The target is the DUF559 domain-containing protein from Branchiibius sp. NY16-3462-2; the sequence used may be one domain of it.

Target: MGEAGIAVVAQFVVPGTARWTRDGKGYRTDFRVVGTRVLVEFDGATKYDEPGALWREKLREDRIRSLGWIVVRLTWSDLFHGRAAAKVRAALAMAS

Starting binder, a 63-residue minibinder: MSEEDKEFEELIEAAKNGFKDELQEIAKKLFYKHITKPGDVDEELRKEILESLKKLKEKYEKQ

Co-folded model of the target and the binder:
């Protein structure tokens, strides 16, 4: 049985996050599932090669979640092995 | 481990070392293309991933 497609919007800036960004533009995420609080981000866009980089990414994610968003992080392995849609659907179930 | 799985791992590893930004854009494009479609697209997506990664590797080997 086929799954219905999931509508997403790219490059979604999370409202209310401008004060946490140096340029005042807010936290930009890869996708938002249309009409929901579910955000999708691909792992590997973040640098972890300097001290504190991991902690800054964790802080950003915690701040986004503190505003009520559910953040789904996907990897290339998730995409290649057919796990990406299932992870997004699991988050949608949590949001409803 | 399938031959496709081995090929995927090799291509991803090569791309991570030199093509991080372009690799991310490919992932987003393929995710967007396939998540919005109804149905089971796993086999088609796997083939497109391998094709896209091969093209990326070829592009940078010529520079």
């Amino acid at each position: 049985m086929g799954e219905a497609g999931i509508a997403v919007v790219a490059q979604f800036v999370v409202p209310g996050t401008a004060r946490w960004t140096r340029d005042g533009k807010g936290y930009r995420t890869d996708f938002r599932v249309v009409g929901t609080r579910v955000l999708v981000e691909f792992d590997g866009a973040t640098k972890y090669d300097e001290p504190g980089a991991l902690w800054r990414e964790k802080l950003r994610e915690d701040r986004i979640r503190s505003l009520g968003w559910i953040v789904v992080r996907l990897t290339w392995s998730d995409l290649f092995h057919g796990r990406a849609a299932a992870k997004v659907r699991a988050a949608l179930a949590m949001a409803s | 481990m399938s031959e496709e799985d081995k090929e995927f791992e090799e291509l991803i590893e090569a791309a991570k070392n030199g093509f991080k930004d372009e690799l991310q854009e490919i992932a987003k494009k393929l995710f967007y293309k396939h998540i919005t479609k109804p149905g089971d697209v796993d086999e088609e997506l796997r083939k497109e991933i391998l094709e896209s990664l091969k093209k990326l590797k070829e592009k940078y080997e010529k520079q």

All structures here are computed, and each effect on binding is a model's judgement of the interface, not a laboratory measurement.

## Step 1: Asp5 to Glu and Thr36 to Ala

Two swaps are made together in the starting binder. Asp5, on the first helix, lightly touches the target's Phe80 and His81. Thr36, near the end of the second helix, makes slight contact with the target's Gly5, Ile6 and Val8. The double variant is predicted to bind much more weakly, so the starting binder remains the running best. Glu5 now packs against His81, but Ala36 holds no steady contact, and the binder's Gly39 loses its backbone hydrogen bond with the target's Glu3. The smaller side chain at 36 may leave a gap, though the pair cannot be separated here.

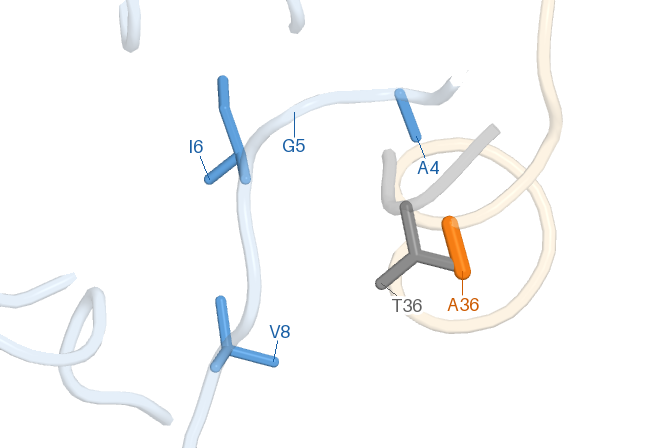
Thr36 to Ala, with the old side chain in gray, the new one in orange and the target's Ala4, Gly5, Ile6 and Val8 in blue. Here and below, any dashes link polar atoms that lie close in one sampled model; the text goes by what most predictions agree on, which may be fewer bonds.

## Step 2: Thr36 to Ile

The same threonine, with its light contacts to the target's Gly5, Ile6 and Val8, is now replaced by a larger, fully hydrophobic residue. This variant too is predicted to bind much more weakly, and the running best is unchanged. Ile36 packs against Val8, but the neighboring Ile35 of the binder loses its own contact with that valine. The likely reason is bulk: the added side chain seems to displace a contact instead of adding one.

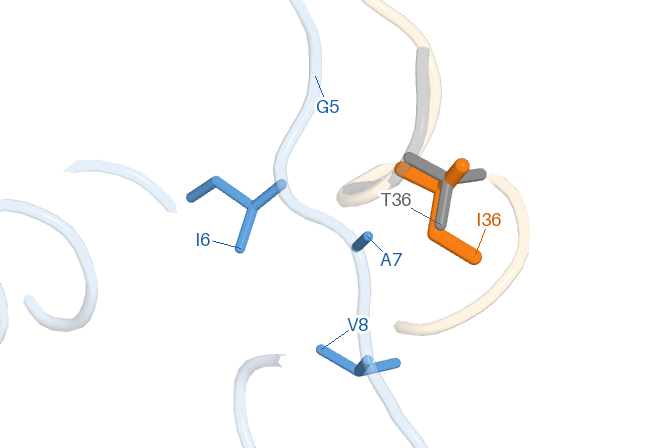
Thr36 to Ile, near the target's Gly5, Ile6, Ala7 and Val8.

## Step 3: Leu50 to Ile

Leu50, on the third helix, packs against the target's Phe80. The swap keeps the side chain hydrophobic and the same size, changing only its branching. It is predicted to bind about as tightly as the running best, which is kept. Ile50 still packs against Phe80, so one greasy side chain probably stands in for the other.

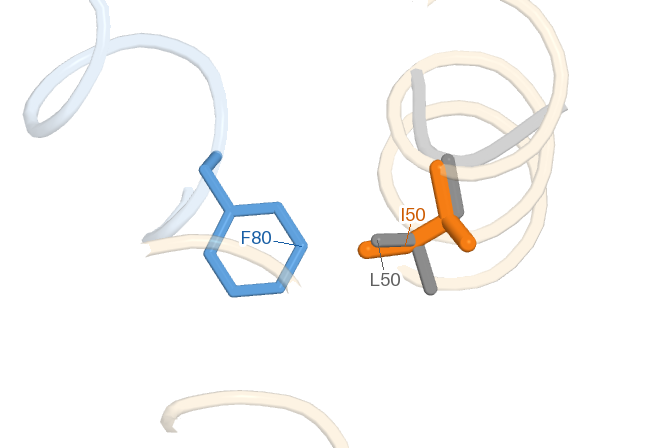
Leu50 to Ile, beside the target's Phe80.

## Step 4: Lys6 to Glu

Lys6 lies on the first helix and has no steady contact with the target. The swap reverses its charge. Predicted binding is essentially unchanged, and the running best stays. Glu6 makes no steady contact either, which probably explains why even a reversed charge matters little here.

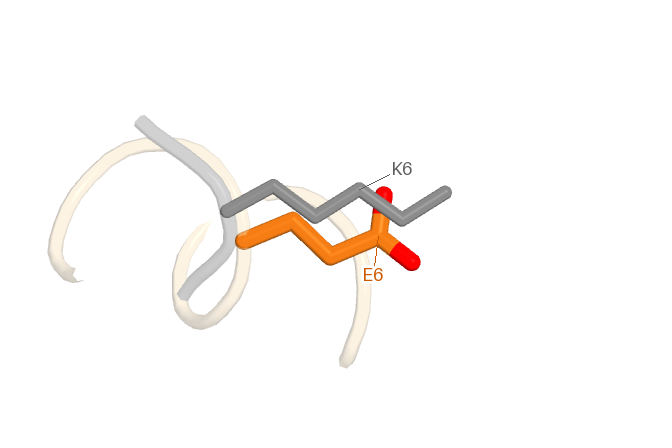
Lys6 to Glu, with no target residue close enough to be drawn.

## Step 5: Phe31 to Met

The binder's Phe31, in the middle of the second helix, packs against a hydrophobic cluster on the target: Phe31, Val40, Phe42, Leu74, Leu79 and Val88. Methionine is also hydrophobic, but flexible and without a ring. With it, the binder is predicted to bind more weakly, and the running best stands. Met31 keeps most of the cluster and adds Glu41, but loses Val88. Nearby, the binder's Gln24 loses its hydrogen bond to the backbone of the target's Phe42. A flexible chain probably fills this greasy site less well than an aromatic ring.

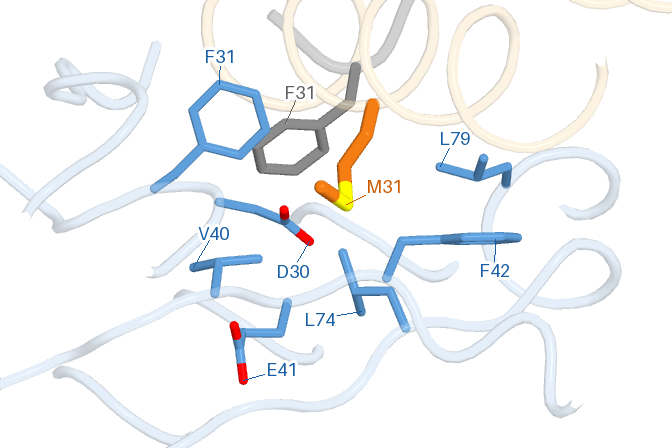
The binder's Phe31 to Met, among the target's Asp30, Phe31, Val40, Glu41, Phe42, Leu74 and Leu79.

## Step 6: Gln24 to Val

Gln24, on the second helix, uses its side chain to hydrogen-bond the backbone of the target's Phe42, and it packs against Ala45. Valine cannot form that bond. Even so, the variant is predicted to bind about as tightly, and the running best is retained. Val24 only grazes the target's Gly44. The hydrogen bond appears to contribute little to the prediction; the contacts alone do not show why.

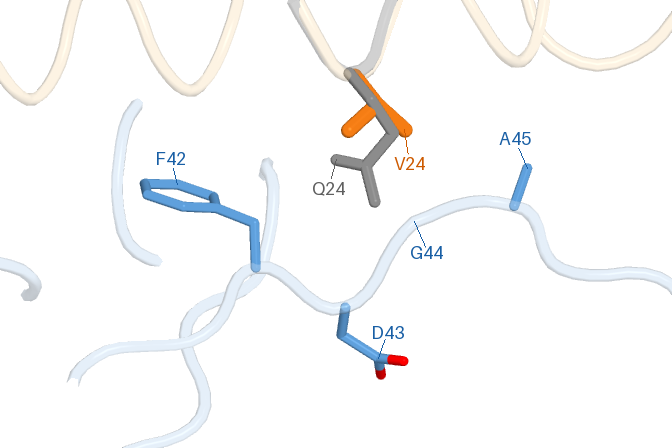
Gln24 to Val, near the target's Phe42, Asp43, Gly44 and Ala45.

## Step 7: Arg46 to Leu

Arg46, on the third helix, packs against the target's Phe80. Leucine is hydrophobic too, but shorter and uncharged. The variant is predicted to bind more weakly, leaving the running best in place. Leu46 still packs against Phe80, so that contact is not what is missing. The loss of arginine's length and polar, charged end is a plausible cause.

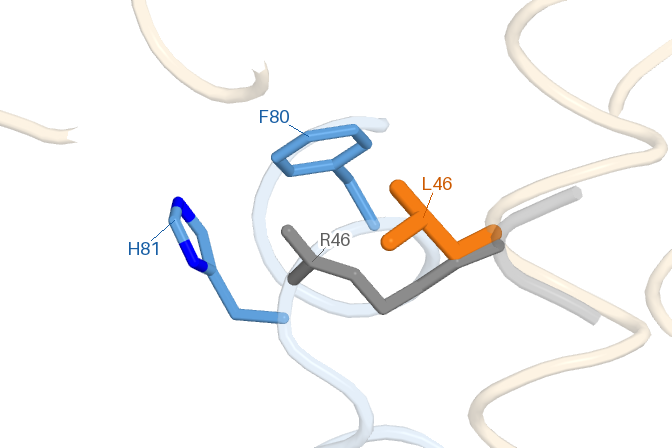
Arg46 to Leu, beside the target's Phe80 and His81.

## Step 8: Lys20 to Leu and Ala27 to Gln

Both swaps fall on the second helix. Lys20 lightly touches the target's Gly44, while Ala27 packs against Phe42 and Trp76. Together they are predicted to leave binding about the same, and neither is carried forward. Leu20 packs against the target's Ala45, and Gln27 keeps both of the alanine's contacts, but the binder's Gln24 loses its hydrogen bond to the backbone of Phe42. Small gains and losses may cancel, though the pair hides what each swap does.

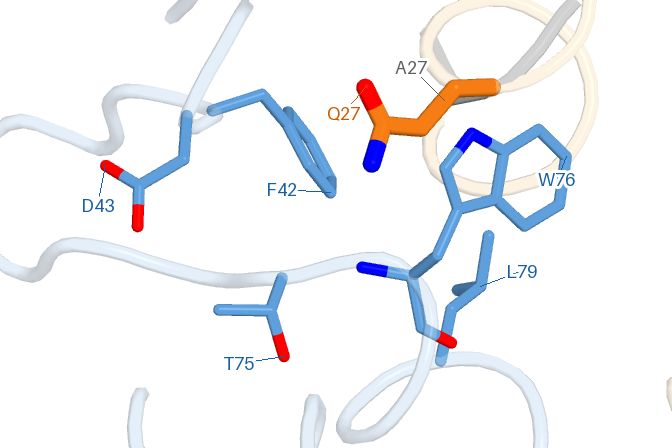
Ala27 to Gln, near the target's Phe42, Asp43, Thr75, Trp76 and Leu79.

## Step 9: Lys28 to Gln and Asp42 to Gln

Lys28, on the second helix, forms a salt bridge with the target's Asp30 and packs against Asp30 and Phe31. Asp42, on the third helix, lightly touches the target's Gly82. Each is swapped for the neutral, polar glutamine. The double variant is predicted to bind more tightly and becomes the running best. Gln28 trades the salt bridge for a hydrogen bond to Asp30 and keeps its packing. Gln42 gains hydrogen bonds to the backbone of Leu79 and Phe80, and packs against Gly82. The new polar contacts at 42 are a likely source of the gain, but the two swaps are never tested apart.

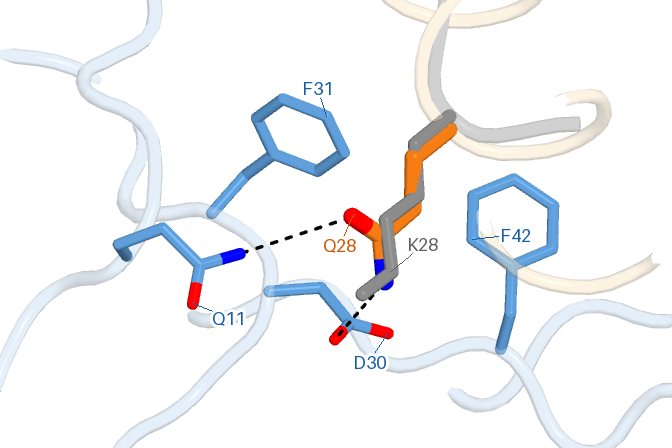
Lys28 to Gln, near the target's Gln11, Asp30, Phe31 and Phe42.

## Step 10: Asn17 to Asp

With Gln28 and Gln42 in place, the next swap is at Asn17, on the first helix, which has no steady contact with the target. It exchanges a neutral side chain for a negative one of similar size. The variant is predicted to bind more tightly and is the new running best. Asp17 gains no steady contact, so the contacts do not explain the result. A weak attraction to the positively charged Lys47 of the target, which lies nearby, is possible.

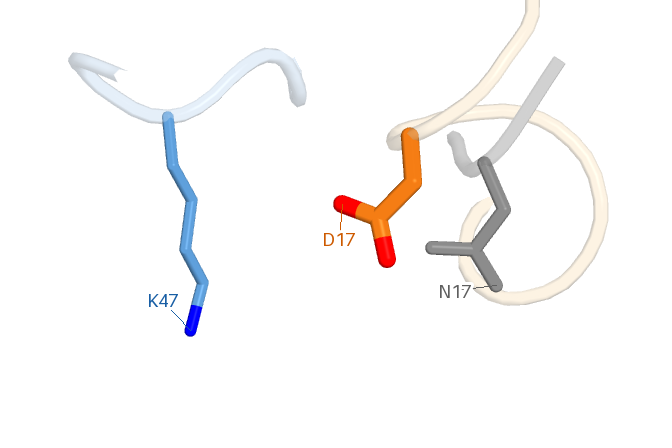
Asn17 to Asp, with the target's Lys47.

## Step 11: Glu7 to Phe

Glu7, on the first helix, makes no steady contact with the target. The swap replaces its charge with a large aromatic ring. This version is predicted to bind more weakly, and the running best is kept. Phe7 finds no steady contact of its own. A greasy ring with no partner on the target probably brings no benefit, though the contacts do not show where the cost arises.

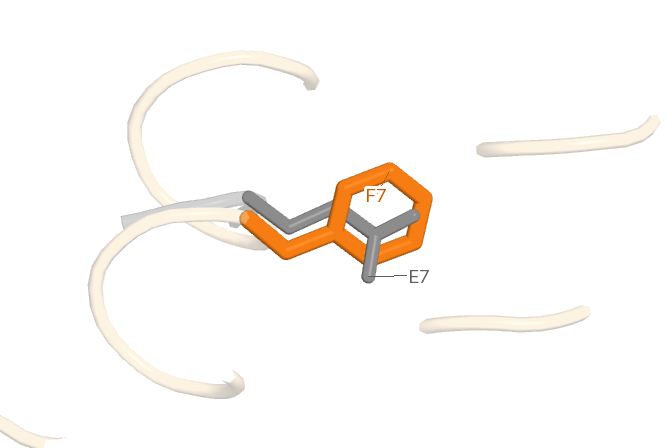
Glu7 to Phe, with no target residue close enough to be drawn.

## Step 12: Glu7 to Phe and Thr36 to Ala

The swap at Glu7, which touches nothing on the target, is now paired with one at Thr36, which lightly touches the target's Gly5, Ile6 and Val8. The pair is predicted to bind more weakly than the running best, which stays. Phe7 again lacks a steady contact, Ala36 only brushes Gly5 and Ile6, and the binder's Pro38 no longer packs against the target's Ala4. Phe7 alone already weakens the prediction, so any share due to Ala36 remains uncertain.

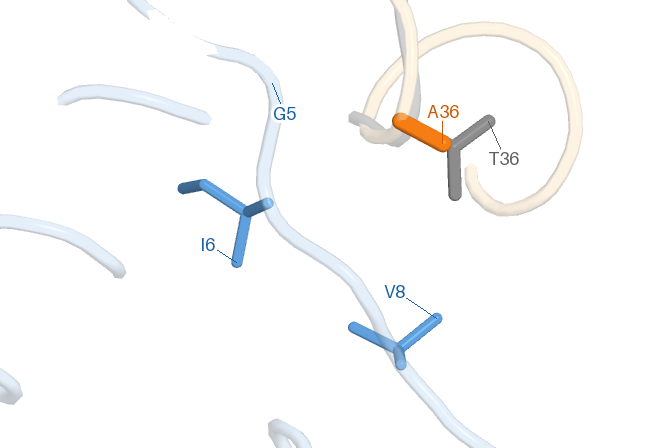
Thr36 to Ala, near the target's Gly5, Ile6 and Val8.

## Step 13: Ile35 to Val and Ile49 to Met

Ile35, on the second helix, shares a backbone hydrogen bond with the target's Ile6 and packs against Ile6, Val8 and Ala85. Ile49, on the third helix, packs against Trp76, Leu79 and Phe80. Swapped together, they give a binder that is predicted to bind much more weakly, and the running best stands. Val35 keeps the backbone bond but packs only against Val8, while Met49 retains all three neighbors. Poorer filling of the hydrophobic surface is a possible cause, but this step cannot say at which position.

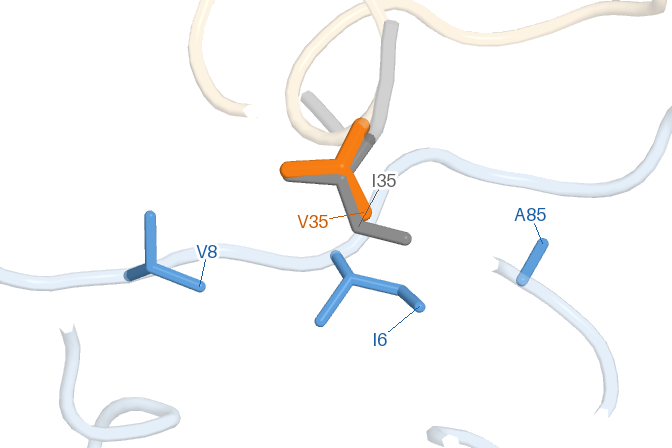
Ile35 to Val, near the target's Ile6, Val8 and Ala85.

## Step 14: Glu7 to Phe and Gln24 to Asn

Glu7 is again a residue without target contacts, and Gln24 hydrogen-bonds the backbone of the target's Phe42. Asparagine keeps glutamine's polar group on a shorter chain. The pair is predicted to bind more weakly, so the running best does not change. Phe7 still touches nothing steadily, and Asn24 only skims Phe42 and Gly44. Phe7 gave a similar result by itself, so the loss need not involve Asn24.

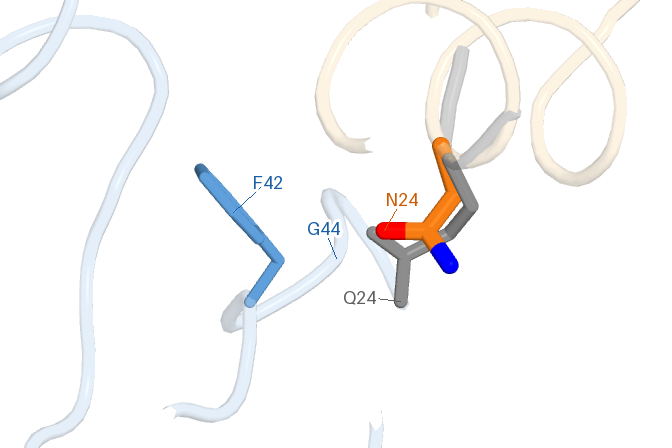
Gln24 to Asn, near the target's Phe42 and Gly44.

## Step 15: Ile49 to Met

Ile49, packed against the target's Trp76, Leu79 and Phe80, is now swapped alone. The variant is predicted to bind much more weakly, and the running best is untouched. Met49 reaches the same three residues, so the contacts do not account for the size of the drop. Methionine's flexibility, against isoleucine's compact, branched shape, may be the difference.

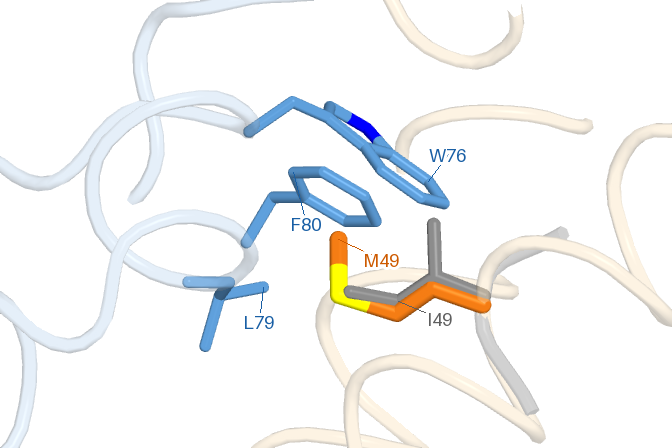
Ile49 to Met, near the target's Trp76, Leu79 and Phe80.

## Step 16: Gln24 to Asn and Ile35 to Val

Gln24 supplies the side-chain hydrogen bond to the backbone of the target's Phe42; Ile35 supplies a backbone hydrogen bond with Ile6 and packs against Ile6, Val8 and Ala85. Both side chains are shortened. Binding is predicted to be about the same, and the running best is kept. Asn24 holds the bond to Phe42, and Val35 loses only Ala85. Valine is probably similar enough in shape and greasiness to serve here.

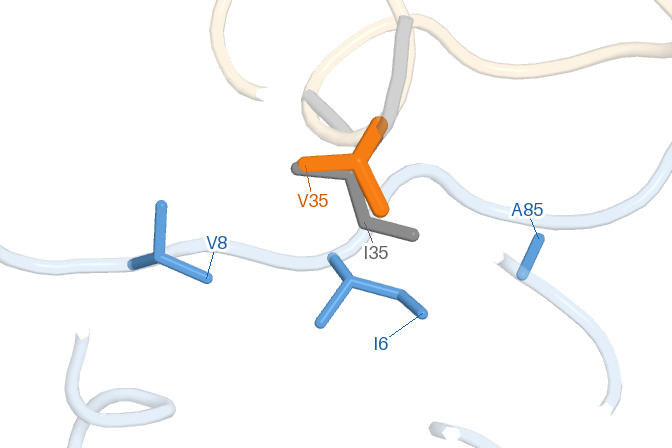
Ile35 to Val, beside the target's Ile6, Val8 and Ala85.

## Step 17: Arg46 to Leu

In the running best, Arg46 both packs against the target's Phe80 and hydrogen-bonds its backbone through the side chain. The leucine swap is tried again in this setting. Once more the variant is predicted to bind more weakly, and the running best remains. Leu46 keeps the packing but cannot form the hydrogen bond, a likely reason for the loss.

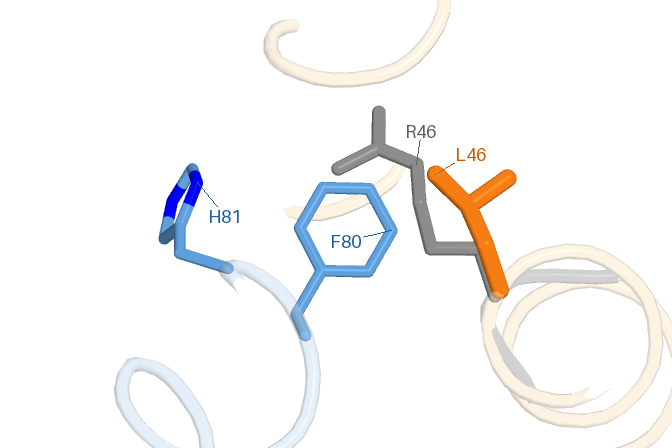
Arg46 to Leu in the later binder, with the target's Phe80 and His81.

## Step 18: Gln24 to Asn

Gln24, with its hydrogen bond to the backbone of the target's Phe42, is swapped on its own. Predicted binding is about the same, so the running best is not replaced. Asn24 only lightly touches Phe42 and Gly44. As with valine here, losing the bond seems to cost little.

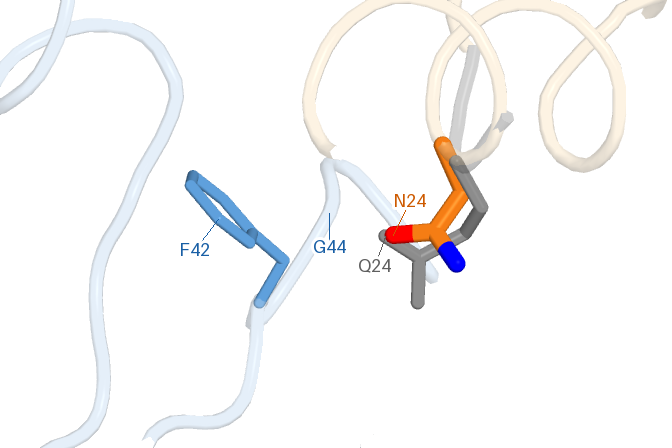
Gln24 to Asn as a single swap, with the target's Phe42 and Gly44.

## The best binder and what the target wants

The overall best is the binder from step 10, carrying Asp17, Gln28 and Gln42. It is predicted to bind more tightly than the starting design.

Final binder: MSEEDKEFEELIEAAKDGFKDELQEIAQKLFYKHITKPGDVQEELRKEILESLKKLKEKYEKQ

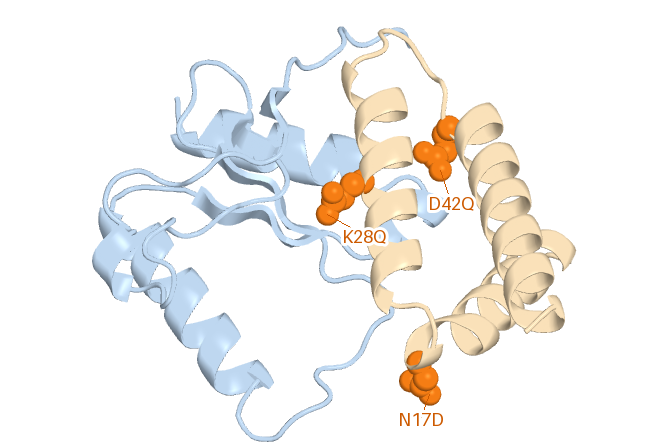
The whole complex, with the target in pale blue, the binder in pale orange and the side chains that differ from the start as orange spheres.

The predictions favor a binder that covers the target's hydrophobic surface with well-shaped side chains. Position 31 favors phenylalanine over methionine against the cluster around Phe42 and Leu74. Position 49 favors isoleucine, and methionine is best avoided even though it reaches the same neighbors. Positions 35 and 50 look more tolerant: valine at 35, tested only alongside other swaps, and isoleucine at 50 both appear acceptable.

Around that core, polar groups matter unevenly. Arginine is favored at 46, where leucine is predicted to be weaker in both settings. Glutamine at 28 and 42 is favored as a pair, with the share of each unknown. The hydrogen bond from position 24 seems dispensable.

At 36, threonine is the safest choice: isoleucine is clearly disfavored, and alanine appears only in weaker pairs. Away from direct contact, aspartate is favored at 17 for reasons that remain unclear, position 6 tolerates either charge, and phenylalanine at 7 is best avoided.